# Designing a Minibinder Against Segregation and Condensation Protein B

## The chemical problem

The target is segregation and condensation protein B from *Ligilactobacillus hayakitensis*, a partner of the bacterial machinery that organizes and segregates chromosomes. The site poses a mixed problem. Nonpolar and aromatic side chains lie close to acidic ones, and much of the surface between them is backbone and small polar groups. A binder has to satisfy all of these at once.

Every structure and every binding outcome below comes from a prediction model, not from an experiment.

Target sequence: MMLSNQAKIESLLFVSGKEGITSKELSKLTNLSKPDLIEELNNLIHKYNNDVNTSLQIIQADDCYKIVTKREFSDLIKQYLSSQSVTELSGATLEVLAIIAYKQPITRIEVDEIRGVKSSSIFQKLQLLKLIKEHGRKDAPGHPILYKTTTKFLDYFGISSLDELPEIEENNQSNDDFMMLFNQTTIDLNEEE

Starting design: DLKEIIKIIKELFKAFKKNPKGFFKDPKNREKLKKLLKYAKEKGILDQVMFYLYAYFGLYARSDPNATSEQVDNFYKFFDKQLKKLLQ

A model of the two together, with the target as the first chain:
């Protein structure tokens, strides 16, 4: 029985999981030339993207290809994962995650310095959720652990690589109106505003 | 579409920088932000949109050279409260 080249590629994408598989490895395993492989990959990508009756898509990060769920299903999947004791991210958790995403590789102490408060419980939560991982140690006293975001972070936030993160402007000046917001602890824009 | 969402967030952020005190009181900005948050919740991308909102507004506040950690924490509490109200 002759297997189709698209089906071979699809099966390899499925079993390779979140790590994905390179075009070089796909070419080797399917015995397709690089041009023929890319044509088949593009056809398969187009097939998934245009099929509203599948939850699956194929993404490319560098020369690595992965099969993942489409972004619009993330709430459904998150709901399923929540029934397995996964919790939604809080504002503080999202802040820590943003600091790591934009300043990685970074230590917990460096994050705490940026925030002015300790983040150890948030780091434990982000590691449990597999959104961050250890990435070696800093050459500094105590050799503190360096952290980076994971491929699960990329999948969870719907980007193919860290290059898709938008640039963030730094504040070089303060003004009185902005400083007023910093001092608001009790001002409440009631729902009627 | 993530690219369009980032464009909307950048526009909101520009309006915030121009008039930080008035931004959250302006009905146009509040309605635009409310529509963005409701759309993100409906499409299952709320965490993504919240991440980018905190990145733009929060990291900008953290980078203020004259702001203390307590002042920035007060802003985060205020900002989070405003976002939660708009999602109700």
């Amino acid at each position: 029985m002759m297997l189709s080249n698209q089906a071979k590629i699809e099966s390899l994408l499925f079993v390779s999981g979140k790590e994905g598989i390179t075009s070089k490895e796909l070419s080797k395993l399917t015995n397709l030339s690089k041009p023929d492989l890319i044509e088949e990959l593009n056809n398969l990508i187009h097939k998934y993207n245009n099929d509203v009756n599948t939850s699956l898509q194929i993404i490319q990060a560098d020369d690595c290809y992965k099969i993942v769920t489409k972004r619009e299903f993330s709430d459904l999947i998150k709901q399923y994962l929540s029934s397995q004791s996964v919790t939604e991210l809080s504002g503080a958790t999202l802040e820590v995650l943003a600091i790591i995403a934009y300043k990685q590789p970074i230590t917990r102490i460096e994050v705490d310095e940026i925030r002015g408060v300790k983040s150890s419980s948030i780091f434990q939560k982000l590691q449990l959720l597999k959104l961050i991982k250890e990435h070696g140690r800093k050459d500094a006293p105590g050799h503190p652990i360096l952290y980076k975001t994971t491929t699960k972070f990329l999948d969870y936030f719907g980007i193919s690589s860290l290059d898709e993160l938008p640039e963030i402007e730094e504040n070089n000046q303060s003004n009185d109106d902005f400083m007023m917001l910093f001092n608001q602890t009790t001002i409440d824009l009631n729902e009627e505003e | 579409d993530l690219k369009e969402i980032i464009k909307i967030i950048k526009e909101l952020f520009k309006a915030f920088k121009k008039n930080p005190k008035g931004f959250f009181k302006d009905p146009k900005n509040r309605e635009k932000l409310k529509k963005l948050l409701k759309y993100a919740k409906e499409k299952g991308i709320l965490d993504q949109v919240m991440f980018y909102l905190y990145a733009y507004f929060g990291l900008y506040a953290r980078s203020d050279p004259n702001a203390t950690s307590e002042q920035v924490d007060n802003f985060y509490k205020f900002f989070d409260k405003q976002l939660k109200k708009l999602l109700q």

The starting design is an 88-residue helical minibinder. In its modelled complex, binder Phe51 on helix 4 packs against target Leu97, Ala98, Phe153 and Phe157. Binder Phe16 and Phe75 meet the target's C-terminal segment around Phe178, Leu181 and Phe182. Binder Arg62 pairs with target Glu95, and binder Lys17 with target Glu169. Each variant below changes the best design so far.

## Helix 2 and the loop between helices 4 and 5

The first variant is Phe24Trp, on binder helix 2. Scored for predicted binding, its verdict is neutral, and the best design so far stays as it was. Phe24 makes only slight contact with target Leu189, and Trp24 makes no steady contact with the target at all. A larger aromatic ring probably matters little where the original side chain contributes so little.

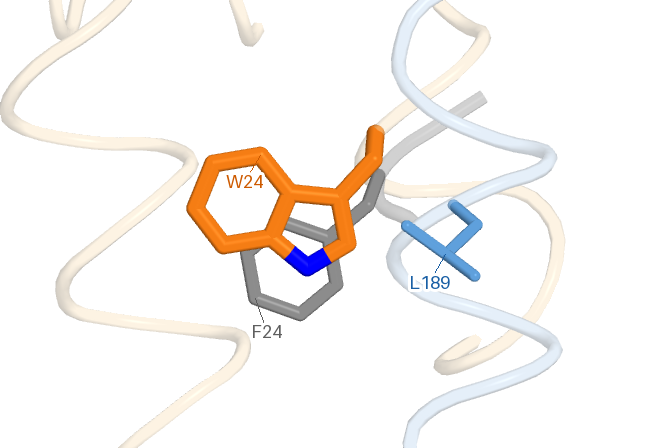
Close-up of Phe24Trp, with the old side chain in gray, the new one in orange and target Leu189 in blue. Each close-up shows one of several predicted models, with close polar atoms joined by dashes; the description keeps to bonds found in a majority of the models.

Next comes Asp64Met, in the loop that joins binder helices 4 and 5. The Asp64Met variant is predicted to bind more strongly, and it becomes the best design so far. Asp64 hydrogen-bonds to target Asn171 and Ser174 and packs on Ser174 and Phe178. Met64 gives up those hydrogen bonds but packs on Asn171, Ser174, Asn175, Phe178 and Phe182. Elsewhere, binder Lys81 gains a salt bridge with target Glu192. A plausible reason for the gain is that a nonpolar side chain suits the two phenylalanines better than a charged one does.

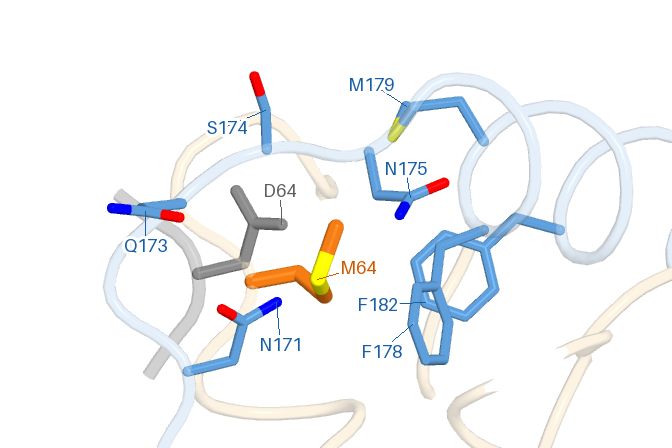
Close-up of Asp64Met with target Asn171, Gln173, Ser174, Asn175, Phe178, Met179 and Phe182.

## Helix 5, helix 1 and the edge of the site

Tyr76Met is on binder helix 5, facing target Glu95. Against the target, the Tyr76Met form is predicted to perform better than the best design so far, and it takes that place. The direct contacts do not explain this, because Tyr76 packs on Glu95 and Met76 hardly reaches it. The changes elsewhere are mixed. Binder Ala55 and Leu59 now pack on target Tyr102, while Leu59 loses Ala98 and Ser69 loses a hydrogen bond to the backbone of Arg115. Binder Asp73 also no longer sits close to the like-charged Glu95.

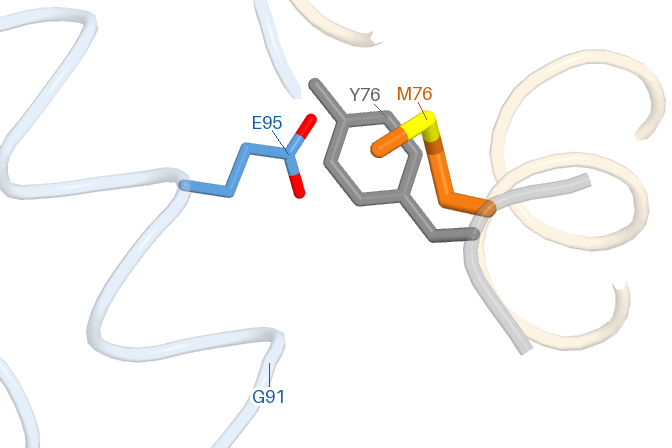
Close-up of Tyr76Met with target Gly91 and Glu95.

The next variant combines three replacements: Lys17Thr on helix 1, Gln48Glu on helix 4 and Pro65Gln in the loop. Predicted binding after Lys17Thr, Gln48Glu and Pro65Gln is worse than that of the best design so far, which is kept. Lys17 has a salt bridge with target Glu169, whereas Thr17 only grazes Phe178. Gln48 hydrogen-bonds to the backbone of target Tyr156; Glu48 loses that bond, forms a salt bridge with target Lys78 and still packs on Phe157. Pro65 packs on target Asn172, Gln173 and Ser174, and Gln65 keeps only Asn172. Losing the charge pair at position 17 may contribute, but nothing here separates the three effects.

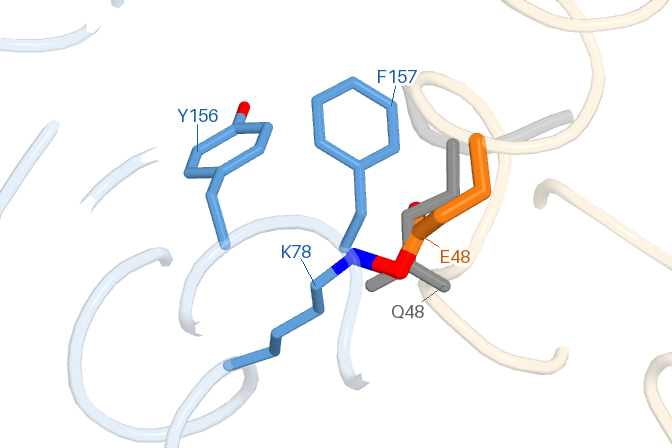
Close-up of Gln48Glu with target Lys78, Tyr156 and Phe157.

Phe78Tyr, on helix 5, adds a hydroxyl group to an aromatic ring. Following Phe78Tyr, the complex with the target is predicted to be equally stable, so the replacement is not carried forward. Phe78 packs on target Thr185, and Tyr78 packs on Thr185, Asp188 and Leu189. Binder Asn74 loses its packing on Thr186. The wider contact brings no predicted gain, which suggests that this position tolerates either aromatic side chain.

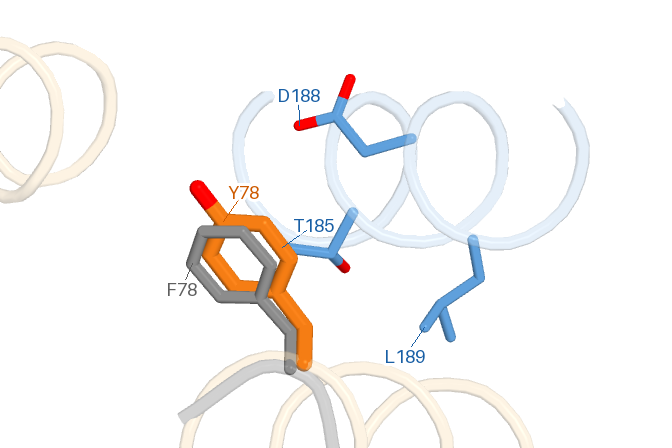
Close-up of Phe78Tyr with target Thr185, Asp188 and Leu189.

## Phenylalanines 51 and 75, and the start of helix 2

Phe51Tyr makes the same kind of change, this time in the middle of helix 4. Scored for predicted binding, its verdict is a large loss, and the best design so far stands. Phe51 packs on target Leu97, Ala98, Ala101, Phe153 and Phe157. Tyr51 keeps all of these except Ala101. Binder Ala55 also loses Tyr102, and Arg62 loses its packing on Ile114. The likely problem is the added polar hydroxyl, since the target residues that Phe51 packs on are all nonpolar.

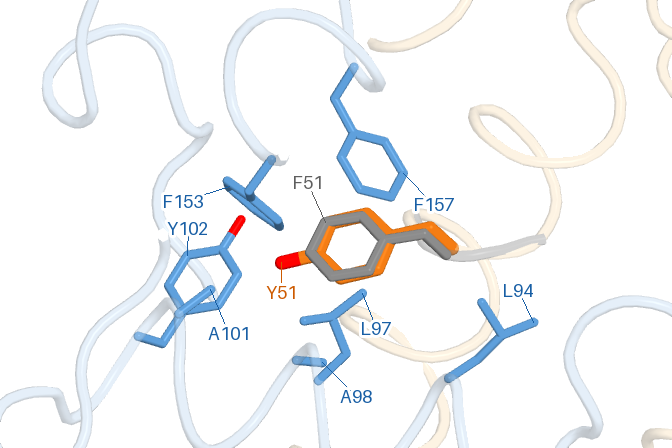
Close-up of Phe51Tyr with target Leu94, Leu97, Ala98, Ala101, Tyr102, Phe153 and Phe157.

Phe75Met replaces an aromatic side chain on helix 5 with a flexible nonpolar one. The Phe75Met variant is predicted to bind less strongly, and it is set aside. Both Phe75 and Met75 pack on target Leu181 and Phe182, so the list of partners does not show the difference. Binder Pro65 loses its packing on Ser174. The missing aromatic ring may be what costs predicted binding here.

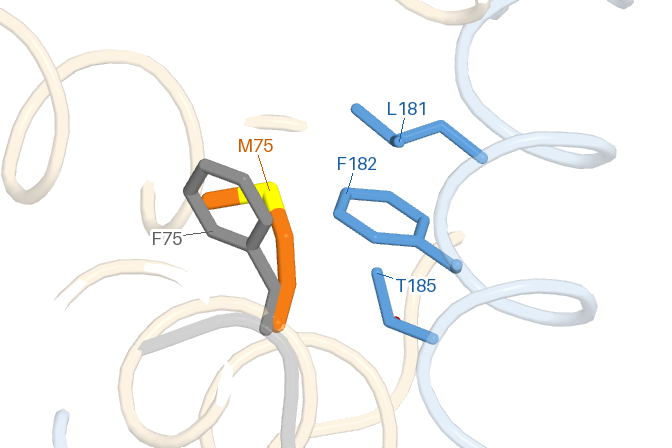
Close-up of Phe75Met with target Leu181, Phe182 and Thr185.

Another triple variant joins Leu2Ile on helix 1, Pro20Arg on helix 2 and Phe78Lys on helix 5. Against the target, this form is predicted to perform worse than the best design so far, which is unchanged. Leu2 only grazes target Phe157, Gly158 and Ile159, and Ile2 only grazes Gly158. Pro20 and Arg20 both pack on Asp177, Phe178 and Leu181. Lys78 trades the packing on Thr185 for packing and a salt bridge with Asp188. Binder Tyr60, Pro65 and Asn74 each lose a contact elsewhere. The contacts do not identify which replacement is responsible, and the new salt bridge evidently does not make up for the loss.

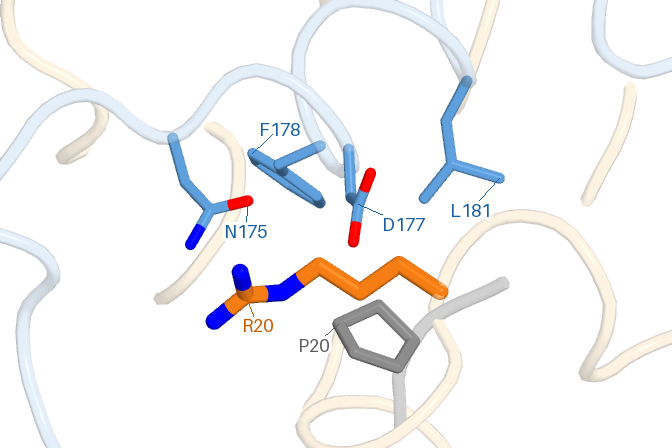
Close-up of Pro20Arg with target Asn175, Asp177, Phe178 and Leu181.

## The acidic tail and the loop beside Ser174

Lys81Tyr is on helix 5, near the end of the target chain. Predicted binding after Lys81Tyr is on a par with that of the best design so far, which remains in place. Lys81 packs on target Leu189 and has a salt bridge with Glu192, while Tyr81 makes no steady contact. Binder Pro65 also loses Ser174. This salt bridge therefore seems to add little, perhaps because it lies near the end of the target chain.

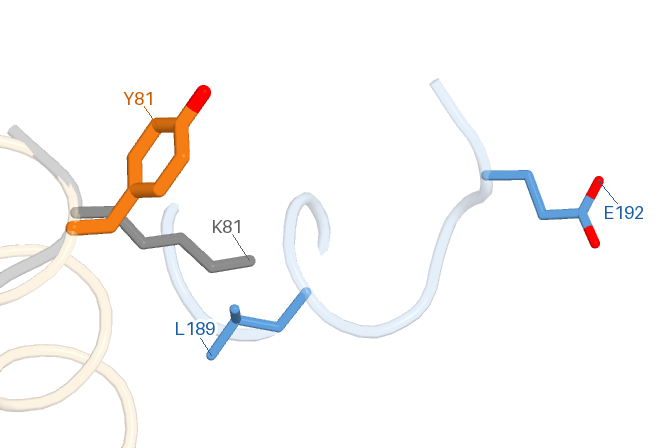
Close-up of Lys81Tyr with target Leu189 and Glu192.

Asn66Leu returns to the loop. Following Asn66Leu, the complex is predicted to be equally stable, and the replacement is not carried forward. Asn66 hydrogen-bonds to target Ser174 and packs on it. Leu66 still packs on Ser174, and its backbone now makes a hydrogen bond to that residue. With Ser174 engaged in both cases, the neutral outcome is reasonable.

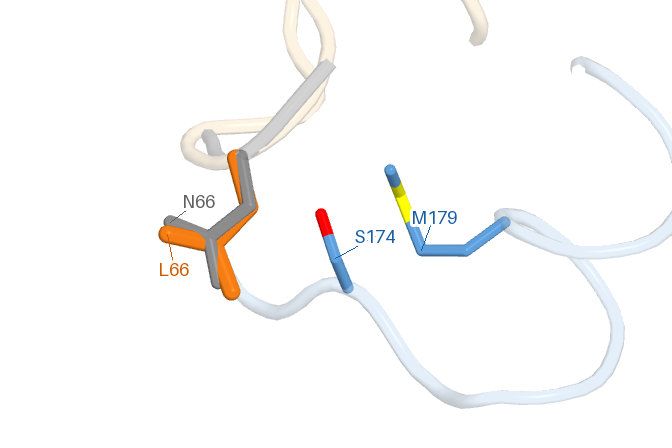
Close-up of Asn66Leu with target Ser174 and Met179.

## The polar and charged positions of helix 4

Arg62Ala removes a long, positively charged side chain. Scored for predicted binding, its verdict is a loss, and Arg62 is retained. Arg62 has a salt bridge with target Glu95, a hydrogen bond to the backbone of Arg115, and packing on Ile114 and Arg115. Ala62 merely grazes Ile114. Binder Met64 gains packing on Ser174 and Met179, but Gln71 loses its hydrogen bond to Asn183. Losing the charge pair with Glu95 probably outweighs any relief from removing a like charge near Arg115.

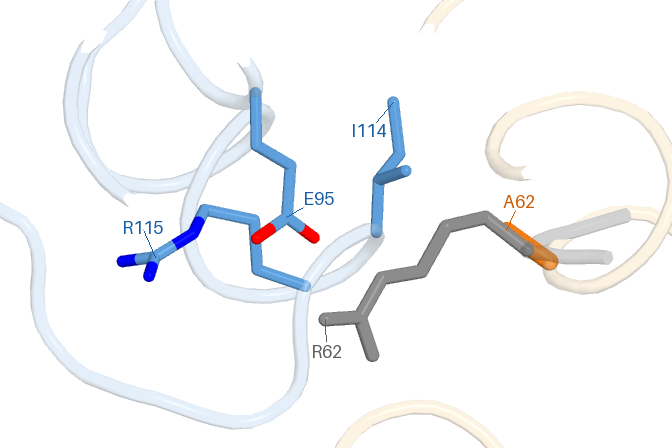
Close-up of Arg62Ala with target Glu95, Ile114 and Arg115.

Gln48Met tests position 48 alone. The Gln48Met variant is predicted to bind as strongly as the best design so far, which does not change. Met48 loses the hydrogen bond to the backbone of target Tyr156 but keeps its packing on Phe157. Binder Tyr52 gains a hydrogen bond to the backbone of Phe157, which may compensate. Losing the Gln48 hydrogen bond is therefore not enough, by itself, to account for the earlier loss with Glu48.

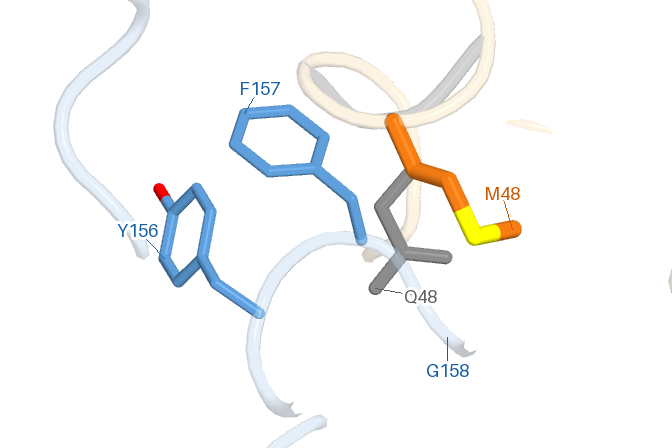
Close-up of Gln48Met with target Tyr156, Phe157 and Gly158.

A further variant makes three replacements on helix 4: Asp47Asn, Met50Lys and Tyr56Phe. Against the target, this form is predicted to perform better than the best design so far, and it becomes the new one. Asp47 hydrogen-bonds to target Tyr156 and packs on it. Asn47 keeps both contacts, adds hydrogen bonds to the backbones of Thr87 and Leu89, and packs on Leu89. Met50 only grazes target Leu94, whereas Lys50 packs on it and forms a salt bridge with Glu88. Phe56 packs on Pro166 and Ile168, just as Tyr56 does. The new contacts at 47 and 50 offer a plausible explanation, but the three replacements are never tested separately.

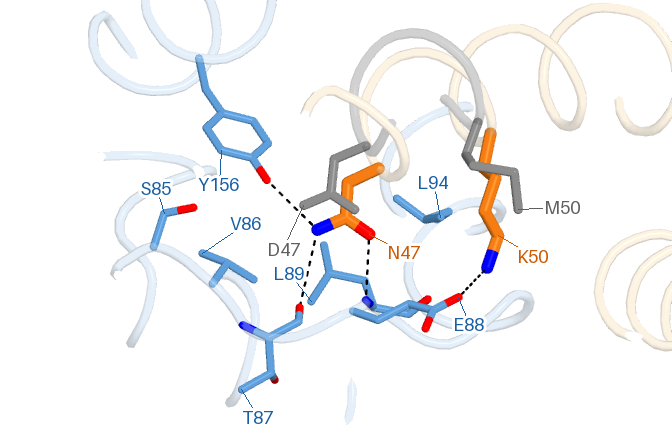
Close-up of Asp47Asn and Met50Lys with target Ser85, Val86, Thr87, Glu88, Leu89, Leu94 and Tyr156.

## The loop again, and the outer positions of helices 1 and 5

Ala67Lys puts a long charged side chain in the loop. Predicted binding after Ala67Lys is on a par with that of the best design so far, and Ala67 stays. Both Ala67 and Lys67 pack on target Phe182. Binder Met64 gains a backbone-to-backbone hydrogen bond with Asn171, while Asn66 loses its packing on Ser174. The unchanged contact with Phe182 fits the neutral result.

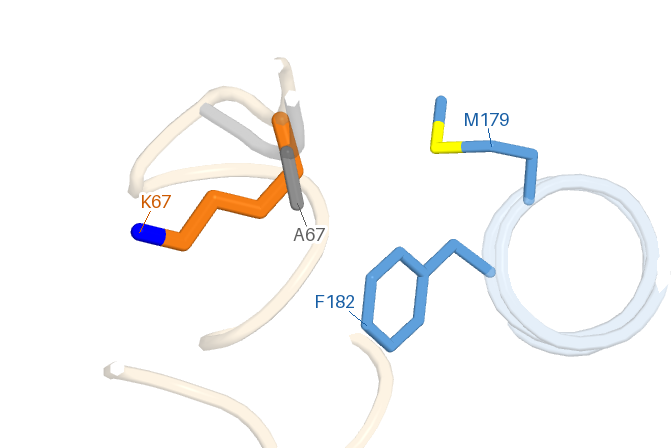
Close-up of Ala67Lys with target Met179 and Phe182.

The next variant combines Phe16Leu on helix 1 with Phe78Arg and Asp80Tyr on helix 5. Following these replacements, the complex is predicted to be less stable, and none is carried forward. Phe16 packs on target Phe178 and Leu181, but Leu16 keeps only Phe178. Arg78 hydrogen-bonds to the backbones of Leu181, Phe182 and Gln184, and packs on Thr185, Thr186 and Ile187. Tyr80 packs on Gly91 and Glu95 and hydrogen-bonds to Glu95, where Asp80 only grazed Gly91. Binder Asn74 loses its hydrogen bond to Thr186 and its packing on Leu189. The smaller side chain at 16 may be part of the cost, but the replacements cannot be separated. More contacts do not guarantee a better prediction.

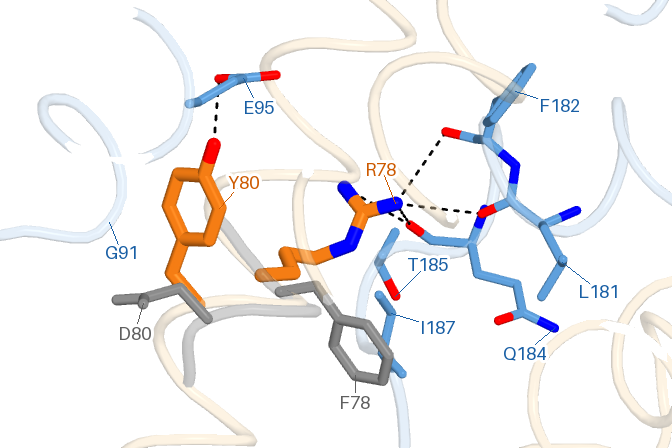
Close-up of Phe78Arg and Asp80Tyr with target Gly91, Glu95, Leu181, Phe182, Gln184, Thr185 and Ile187.

The overall best design carries Asp47Asn, Met50Lys, Tyr56Phe, Asp64Met and Tyr76Met. It is predicted to bind far better than the starting design, and its modelled interface is confident.

Final design: DLKEIIKIIKELFKAFKKNPKGFFKDPKNREKLKKLLKYAKEKGILNQVKFYLYAFFGLYARSMPNATSEQVDNFMKFFDKQLKKLLQ

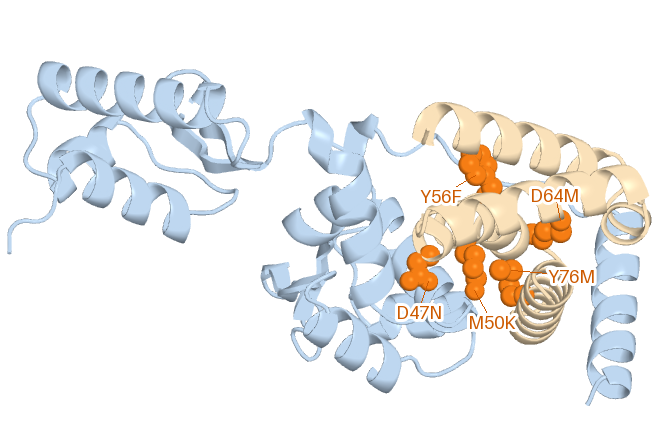
The whole final complex, with the target in pale blue, the binder in pale orange, and the side chains that differ from the start shown as orange spheres.

## What this target wants from a binder

The predictions favor a phenylalanine at binder position 51, surrounded by target Leu97, Ala98, Ala101, Phe153 and Phe157. Even one added hydroxyl is predicted to be very costly there. Phenylalanine is also favored at 75, against target Leu181 and Phe182, where methionine is predicted to do worse. Phe16 reaches the same segment and is worth keeping, though its replacement is tested only alongside others.

In the loop, position 64 favors a nonpolar side chain such as methionine over aspartate, close to target Phe178 and Phe182. Positions 66 and 67 are more tolerant. Methionine is also favored at 76, for reasons the contacts leave unclear.

Charge seems to help where it finds a well-placed partner. Arg62, opposite target Glu95, is the clearest case. Lys50 with Glu88 and Asn47 with the backbones of Thr87 and Leu89 look useful, but they arrive together with Phe56. Lys17 with Glu169 is a sensible pair to keep, although it too is tested only in combination. By contrast, the pairing of Lys81 with Glu192 appears dispensable.

At position 48, glutamine and methionine are predicted to be equivalent, while glutamate appears only in a losing combination. At 78, phenylalanine and tyrosine are predicted to be equivalent, and lysine and arginine likewise appear only in losing combinations. The predictions therefore advise against adding polarity beside the nonpolar cluster around Phe51, removing the charge at 62, or judging a replacement by its number of new contacts alone.